# Designing a minibinder against a Vibrio aminopeptidase

The target is an aminopeptidase from Vibrio.

Target sequence (possibly a single domain): MSKEISERLFRSLGTHALKAFSLSERGLTLVVAPWENLEDEAVAVFSELEMSYIEADSGTQDFSTDFNLPWDIILFDSYQIEDNLWEFGLCCSEIKVGFKSKMPEISFSSK

Starting binder sequence: GPPTWRPELWAAVRGDRLTAELRLTSPRGVELDFRFSFLARPGQPLVRTVRVDDQRFELRVDPADVRDVEPDSDEMTPASVERLN

Here is the predicted structure of the unmutated complex.
Amino acid sequence: MSKEISERLFRSLGTHALKAFSLSERGLTLVVAPWENLEDEAVAVFSELEMSYIEADSGTQDFSTDFNLPWDIILFDSYQIEDNLWEFGLCCSEIKVGFKSKMPEISFSSK
Amino acid sequence: GPPTWRPELWAAVRGDRLTAELRLTSPRGVELDFRFSFLARPGQPLVRTVRVDDQRFELRVDPADVRDVEPDSDEMTPASVERLN
């Protein structure tokens, strides 16, 4: 169950880039692509969002969600709590993000 | 033009950590909740910018202005958020 989301987002064996991190009434939108082909994008929309945390690493006091992307995605964990409730952890560069939402709607584009 | 998101911010110091909770409420009533937790550094306020849609909000919380509460207390102090645009 939890592997399905990761396998859909991280479809290459190599490392992946976080290309976009956007907050809106739709919730959180992430755009992910393998570094070897940045045009091979996966777009995930996490609705009914509850942000648990957004943390910068200890080296910076100033922090903005207007990130200077892309960054390496170091870790992405997903865990199903209930039928319609998931918990996620995203670690990239010096940023750690935790949130809960419905199962994301994932779409793909390739150029 | 009219505001699209309404911010609410609370903060507390628990031991050596500063925690802050931000709630952004959209005009249609959608709420986004954020929690920040950092070491409370002497002479260094917490400064964070959160972007939602095209709006930017600056959270500035000085540990000296926030109640120092017990580690398992839920008590928090209201704080101000500045809209940058």

All structures and binding effects described here are computed predictions, not measurements.

## Step 1

Binder W5 rests against target S24 and E25, D33 forms a backbone hydrogen bond with target M51, and R56 forms a salt bridge with target D66. What happens with W to D at position 5, D to L at position 33 and R to A at position 56?

Result: The mutations are predicted to diminish binding greatly, and the starting design remains the parent sequence. No reliable complex emerges. Losing the salt bridge and placing an acid near target E25 may both contribute.

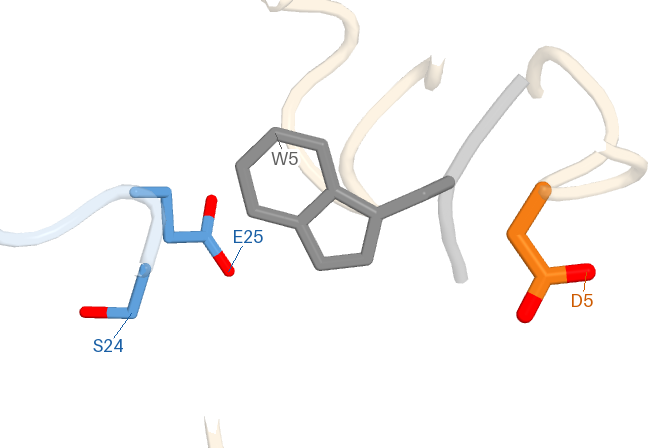
W to D at binder position 5 is shown near target S24 and E25, with the old side chain gray, the new one orange and target residues blue. These views use one predicted model apiece and draw its polar contacts as dashes; the text goes by what most predictions agree on, which may be fewer bonds.

## Step 2

In the binder's third strand, L32 touches target L49, and D33 bonds to the backbone of target M51. What follows from L to Y at position 32 and D to P at position 33?

Result: By the model, this variant is much more likely to bind, and it becomes the parent sequence. The binder shifts, with Y32 lying against target L23 and M51 and hydrogen bonding to the backbone of target S24 and E25. Binder P33 touches target M51 and S52, and both it and binder R35 form backbone bonds with target I54. Tyrosine plausibly suits a hydrophobic patch edged by polar backbone groups, though the two mutations cannot be credited separately.

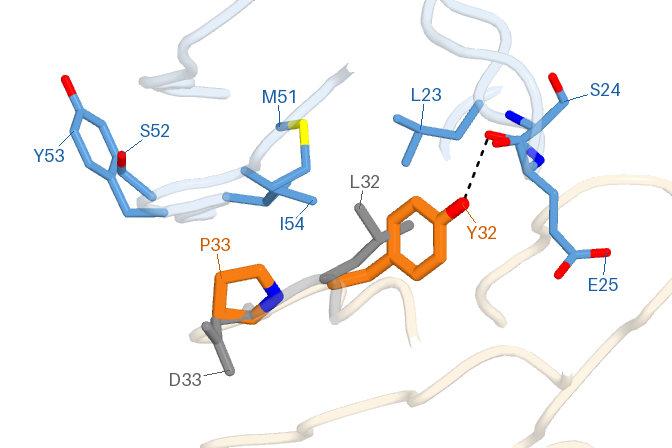
L to Y at position 32 and D to P at position 33 appear near target L23 to E25 and M51 to I54, with the old binder laid onto the new pose.

## Step 3

Binder R35 pairs with the backbone of target I54 and A56 and leans on target E55, while binder R56 now has no steady contact. How does the design fare with R to I at position 35 and R to T at position 56?

Result: Predicted binding diminishes, so the parent sequence stays. Binder I35 keeps the same contacts, but others disappear, including the bond from binder Y32 to target E25. Removing two positive charges may be unfavorable against this acidic target.

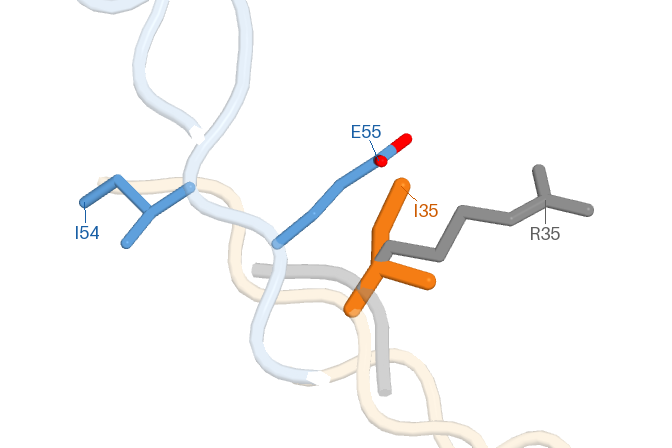
R to I at position 35 is shown beside target I54 and E55.

## Step 4

Binder Y32 contacts target L23, S24, E25 and M51, and binder F34 sits against target L23 and I54. What is the effect of Y to R at position 32 and F to Y at position 34?

Result: The variant is far less likely to bind, by the model, and is dropped. It has no dependable bound structure. A charge and a new hydroxyl may be poorly tolerated on this hydrophobic patch.

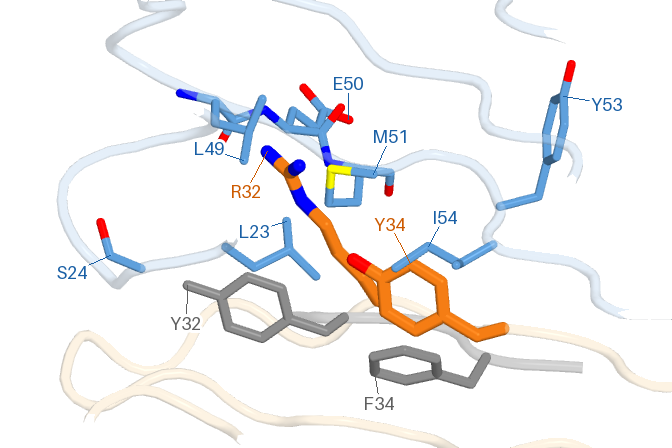
Y to R at position 32 and F to Y at position 34 are overlaid on the earlier pose near target L23, M51 and I54.

## Step 5

Binder loop residue Q44 hydrogen bonds to target Q61. In the fourth strand, binder R48 bonds to the backbone of target T60 and Q61 and lies against target F63. What comes of Q to N at position 44 and R to K at position 48?

Result: The pair is predicted to diminish binding and is not kept. Binder N44 only grazes target Q61, and binder K48 hardly reaches target F63 and T65. Shorter side chains probably cannot sustain the same hydrogen bonds.

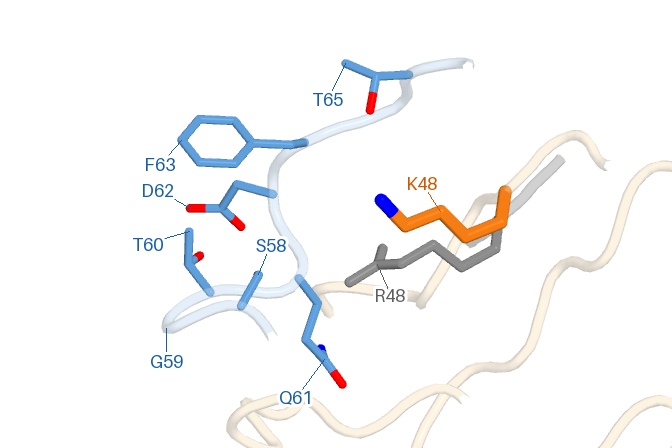
R to K at position 48 is shown with target T60, Q61, F63 and T65.

## Step 6

Binder R35 lies along target I54 to A56, and R51 forms a salt bridge with target D66. Binder loop residue D53 touches target S24 and bonds to the backbone of target L23 and E25, close to the latter's negative charge. What happens with R to I at position 35, R to K at position 51 and D to Y at position 53?

Result: Modelled binding diminishes sharply, leaving the parent sequence in place. The binder cannot be placed with confidence. Tyrosine may be too bulky to replace the aspartate's hydrogen bond, though the other mutations could share the blame.

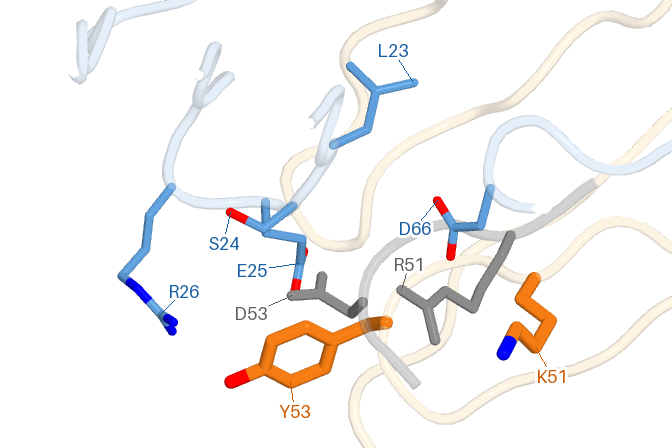
R to K at position 51 and D to Y at position 53 are overlaid on the earlier pose near target L23, E25 and D66.

## Step 7

Binder S26 hydrogen bonds to target E25, F34 covers target L23 and I54, and V52 touches target L23 and S24. What do S to N at position 26, F to N at position 34 and V to T at position 52 do?

Result: They are predicted to diminish binding greatly and are discarded. No convincing complex forms, perhaps because two hydrophobic partners of target L23 become polar.

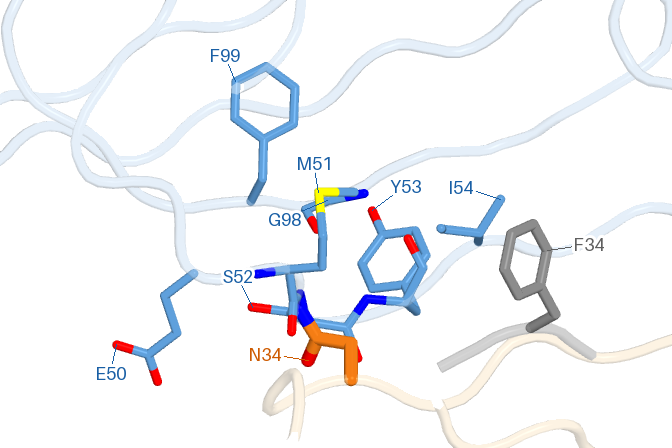
F to N at position 34 is overlaid on the earlier pose near target M51, Y53 and I54.

## Step 8

Binder Y32 and D53 both contact target L23, S24 and E25, and Y32 also touches target M51. How do Y to W at position 32 and D to L at position 53 affect the design?

Result: By the model, it is much less likely to bind, and the parent sequence stands. No reliable pose is found. The lost hydroxyl and carboxylate may matter, since both can hydrogen bond to the target backbone.

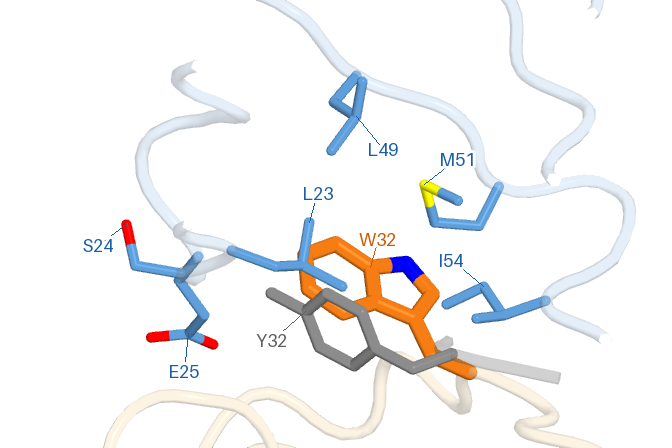
Y to W at position 32 is shown among target L23, S24, E25, L49, M51 and I54.

## Step 9

Binder loop residue R28 contacts target E25, F34 meets target L23 and I54, and R51 pairs with target D66. What follows from R to Y at position 28, F to Y at position 34 and R to L at position 51?

Result: Predicted binding falls steeply, with no trustworthy complex, and the mutations are dropped. As in step 4, a hydroxyl at position 34 may be costly to bury, although the salt bridge is also removed.

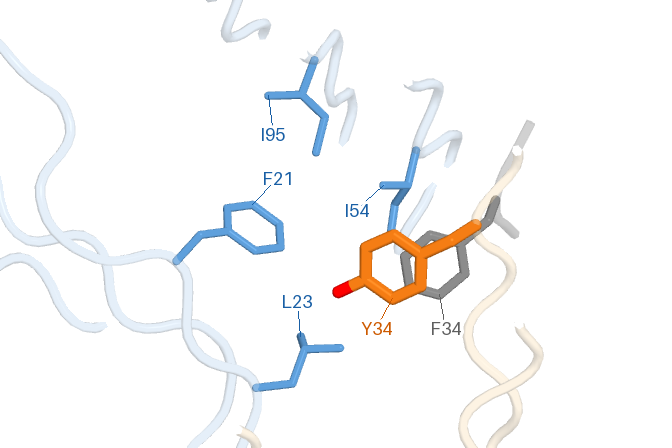
F to Y at position 34 is shown with target F21, L23, I54 and I95.

## Step 10

Binder F38 only brushes target S58, while D53 holds the backbone of target L23 and E25. What happens with F to K at position 38 and D to H at position 53?

Result: The model finds no dependable pose and rates the variant far less likely to bind, so the parent sequence is unchanged. Steps 6 and 8 also replace D53, suggesting that its hydrogen bonding outweighs any repulsion from target E25.

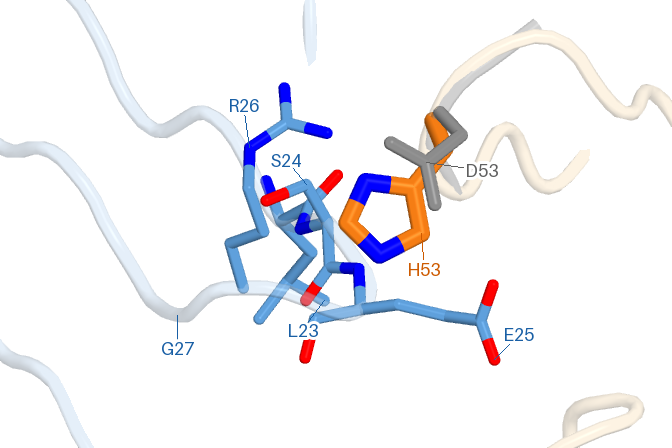
D to H at position 53 is overlaid on the earlier pose near target L23 to G27.

## Step 11

Binder R28 touches target E25, F34 rests on target L23 and I54, and R35 runs beside target I54 to A56. What is the effect of R to I at position 28, F to T at position 34 and R to S at position 35?

Result: Binding is predicted to diminish greatly, and none is retained. No clear bound arrangement emerges. Threonine may be too small to fill the space left by the phenyl ring.

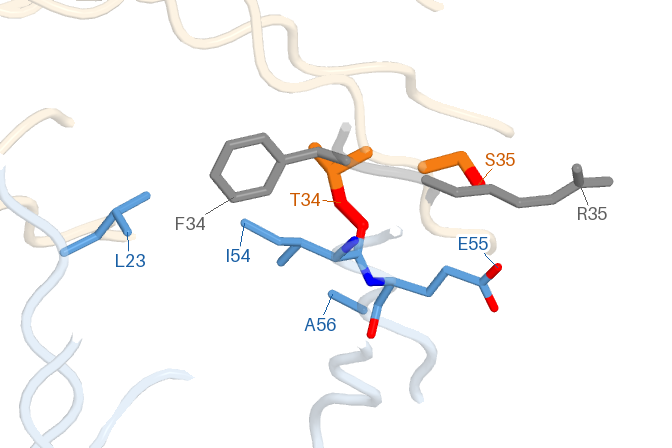
F to T at position 34 and R to S at position 35 appear with target L23, I54, E55 and A56.

## Step 12

Binder P27 grazes target E25, S37 pairs with the backbone of target A56 and S58, and binder S80 has no steady contact. What comes of P to E at position 27, S to H at position 37 and S to A at position 80?

Result: The mutations are predicted to boost binding greatly, and all enter the parent sequence. Binder H37 keeps the backbone pairing, lies against target E55 and D57, and hydrogen bonds to E55. Binder Y32 trades its bond to target E25 for one to the backbone of target G27. Histidine's reach toward the two acids is the likeliest explanation, since binder E27 and A80 add no firm contacts, but it is not tested alone.

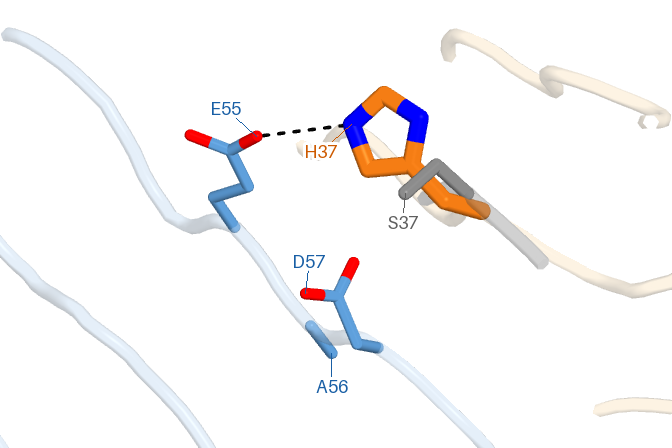
S to H at position 37 is shown beside target E55, A56 and D57.

## Step 13

Binder Y32 now nestles among target L23, S24, L49, M51 and I54. Binder L39 bonds through its backbone to target Q61, which binder A40 lightly touches. What do Y to N at position 32, L to F at position 39 and A to G at position 40 do?

Result: They make binding much less likely, by the model, and are rejected. The binder shifts: N32 just reaches target L49, F39 meets target E55, and G40 has no steady partner. Losing the tyrosine ring probably removes an anchor.

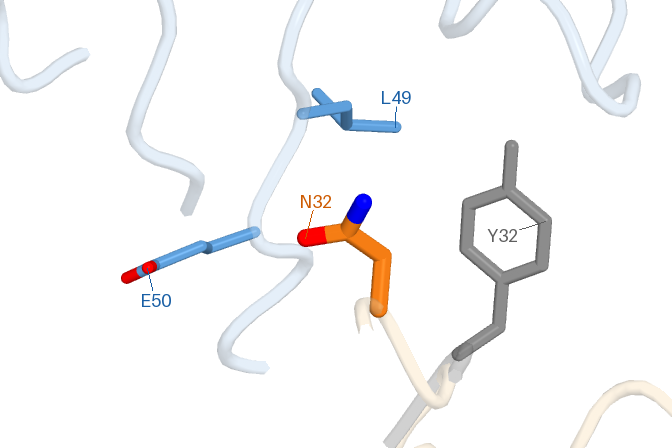
Y to N at position 32 appears near target L49 and E50, with the old binder laid onto the new pose.

## Step 14

Binder P33 touches target M51 and bonds to the backbone of target I54, while H37 engages target E55 through S58. How does the design fare with P to L at position 33 and H to K at position 37?

Result: Computed binding diminishes sharply, and the parent sequence stays. Binder K37 gains a salt bridge with target E55 but loses target D57 and S58, and binder L33 only skims the target strand. The charge pair apparently cannot make up for looser strand pairing.

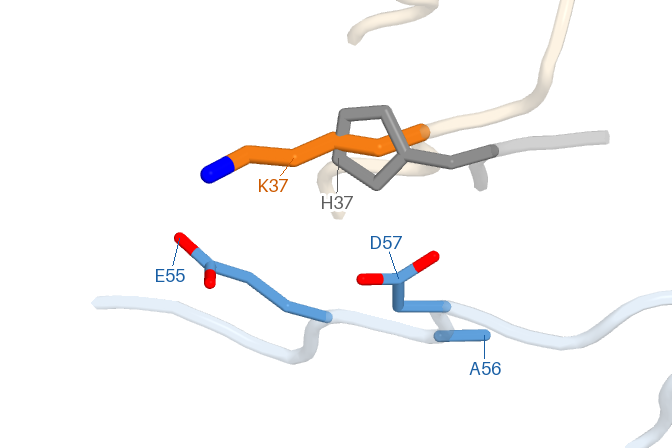
H to K at position 37 is shown beside target E55, A56 and D57.

## Step 15

Binder P33 contacts target M51 and I54, and F38 now rests on target S58. What happens with P to M at position 33 and F to Q at position 38?

Result: By the model, the variant is less likely to bind, and it is set aside. Binder M33 keeps the backbone bond but loses target M51, and binder Q38 scarcely meets target S58. Binder Y32 loses target G27 and I54, as in step 14, hinting that rigid proline helps position its neighbor.

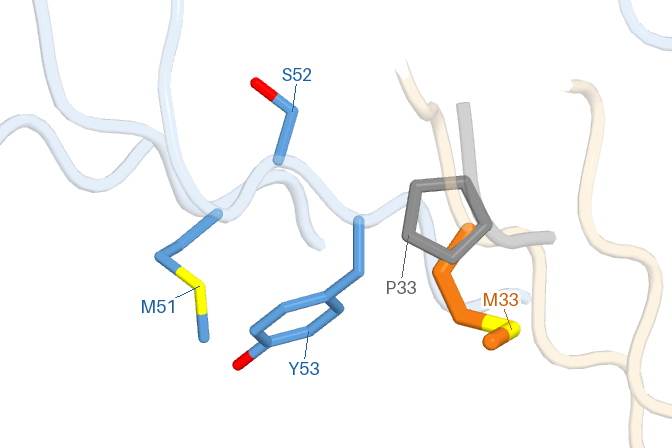
P to M at position 33 is shown with target M51, S52 and Y53.

## Step 16

Binder F38 lies against target S58, and R51 now only grazes target L23. What follows from F to T at position 38 and R to D at position 51?

Result: The pair is predicted to boost binding and joins the parent sequence. Binder T38 hydrogen bonds to the backbone of target S58 and T60 and touches target Q61, while binder R17 gains a salt bridge with target D57. These gains may outweigh placing binder D51 near the like charge of target D66.

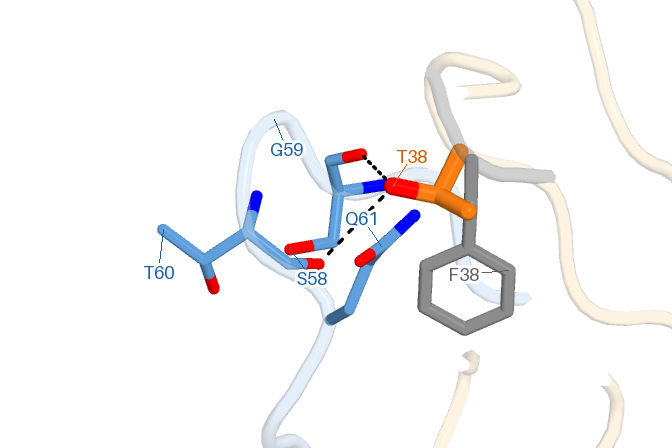
F to T at position 38 is shown with target S58, G59, T60 and Q61.

## Step 17

Binder P33 contacts target M51 and I54, T49 hydrogen bonds to target S64, and D51 sits near target D66. What is the effect of P to L at position 33, T to P at position 49 and D to N at position 51?

Result: Binding becomes far less likely, by the model, and the parent sequence is retained. Binder L33 only brushes target Y53 and I54, P49 trades the hydrogen bond for contact with target D66, and N51 grazes target L23. Binder Y32 again loses its bond to target G27. These losses probably exceed any relief from charge repulsion.

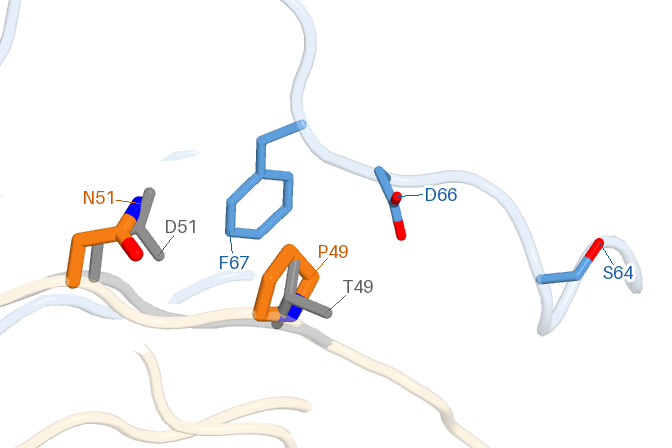
T to P at position 49 and D to N at position 51 appear with target S64, D66 and F67.

## What this target wants from a binder

The best design comes from step 16 and is much more likely to bind than the start, by the model. Its mutations give it E27, Y32, P33, H37, T38, D51 and A80.

Final binder sequence: GPPTWRPELWAAVRGDRLTAELRLTSERGVEYPFRFHTLARPGQPLVRTVDVDDQRFELRVDPADVRDVEPDSDEMTPAAVERLN

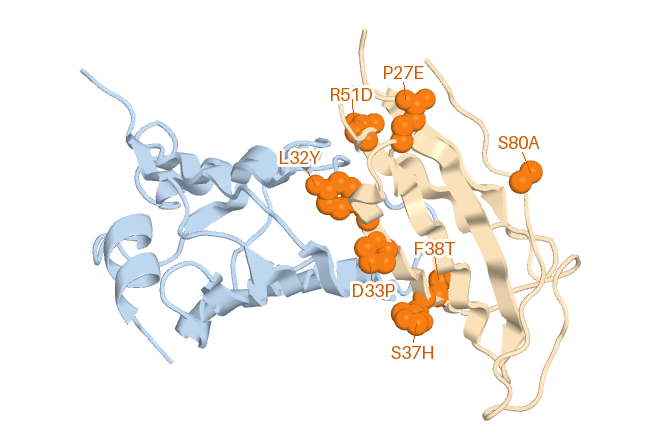
The final complex shows the target in pale blue and the binder in pale orange, with side chains that differ from the start as orange spheres.

The predictions favor a binder strand paired with the backbone of target I54 to S58. At one end, they favor tyrosine at binder position 32 and phenylalanine at 34 over the hydrophobic patch around target L23 and I54, with proline between them. Farther along, they favor polar partners: binder R35 beside target E55, H37 against target E55 and D57, and T38 bonding to the target backbone. On the flanks, binder V52 and D53 hold target L23 to E25, while binder R48 and T49 engage target F63 and S64.

The predictions disfavor replacing binder Y32, P33 or D53, making position 34 smaller or more polar, and putting lysine at position 37 or 48. Preserving packing and hydrogen bonds appears to matter more than matching every charge. Because each step combines mutations, these preferences for single positions remain inferences.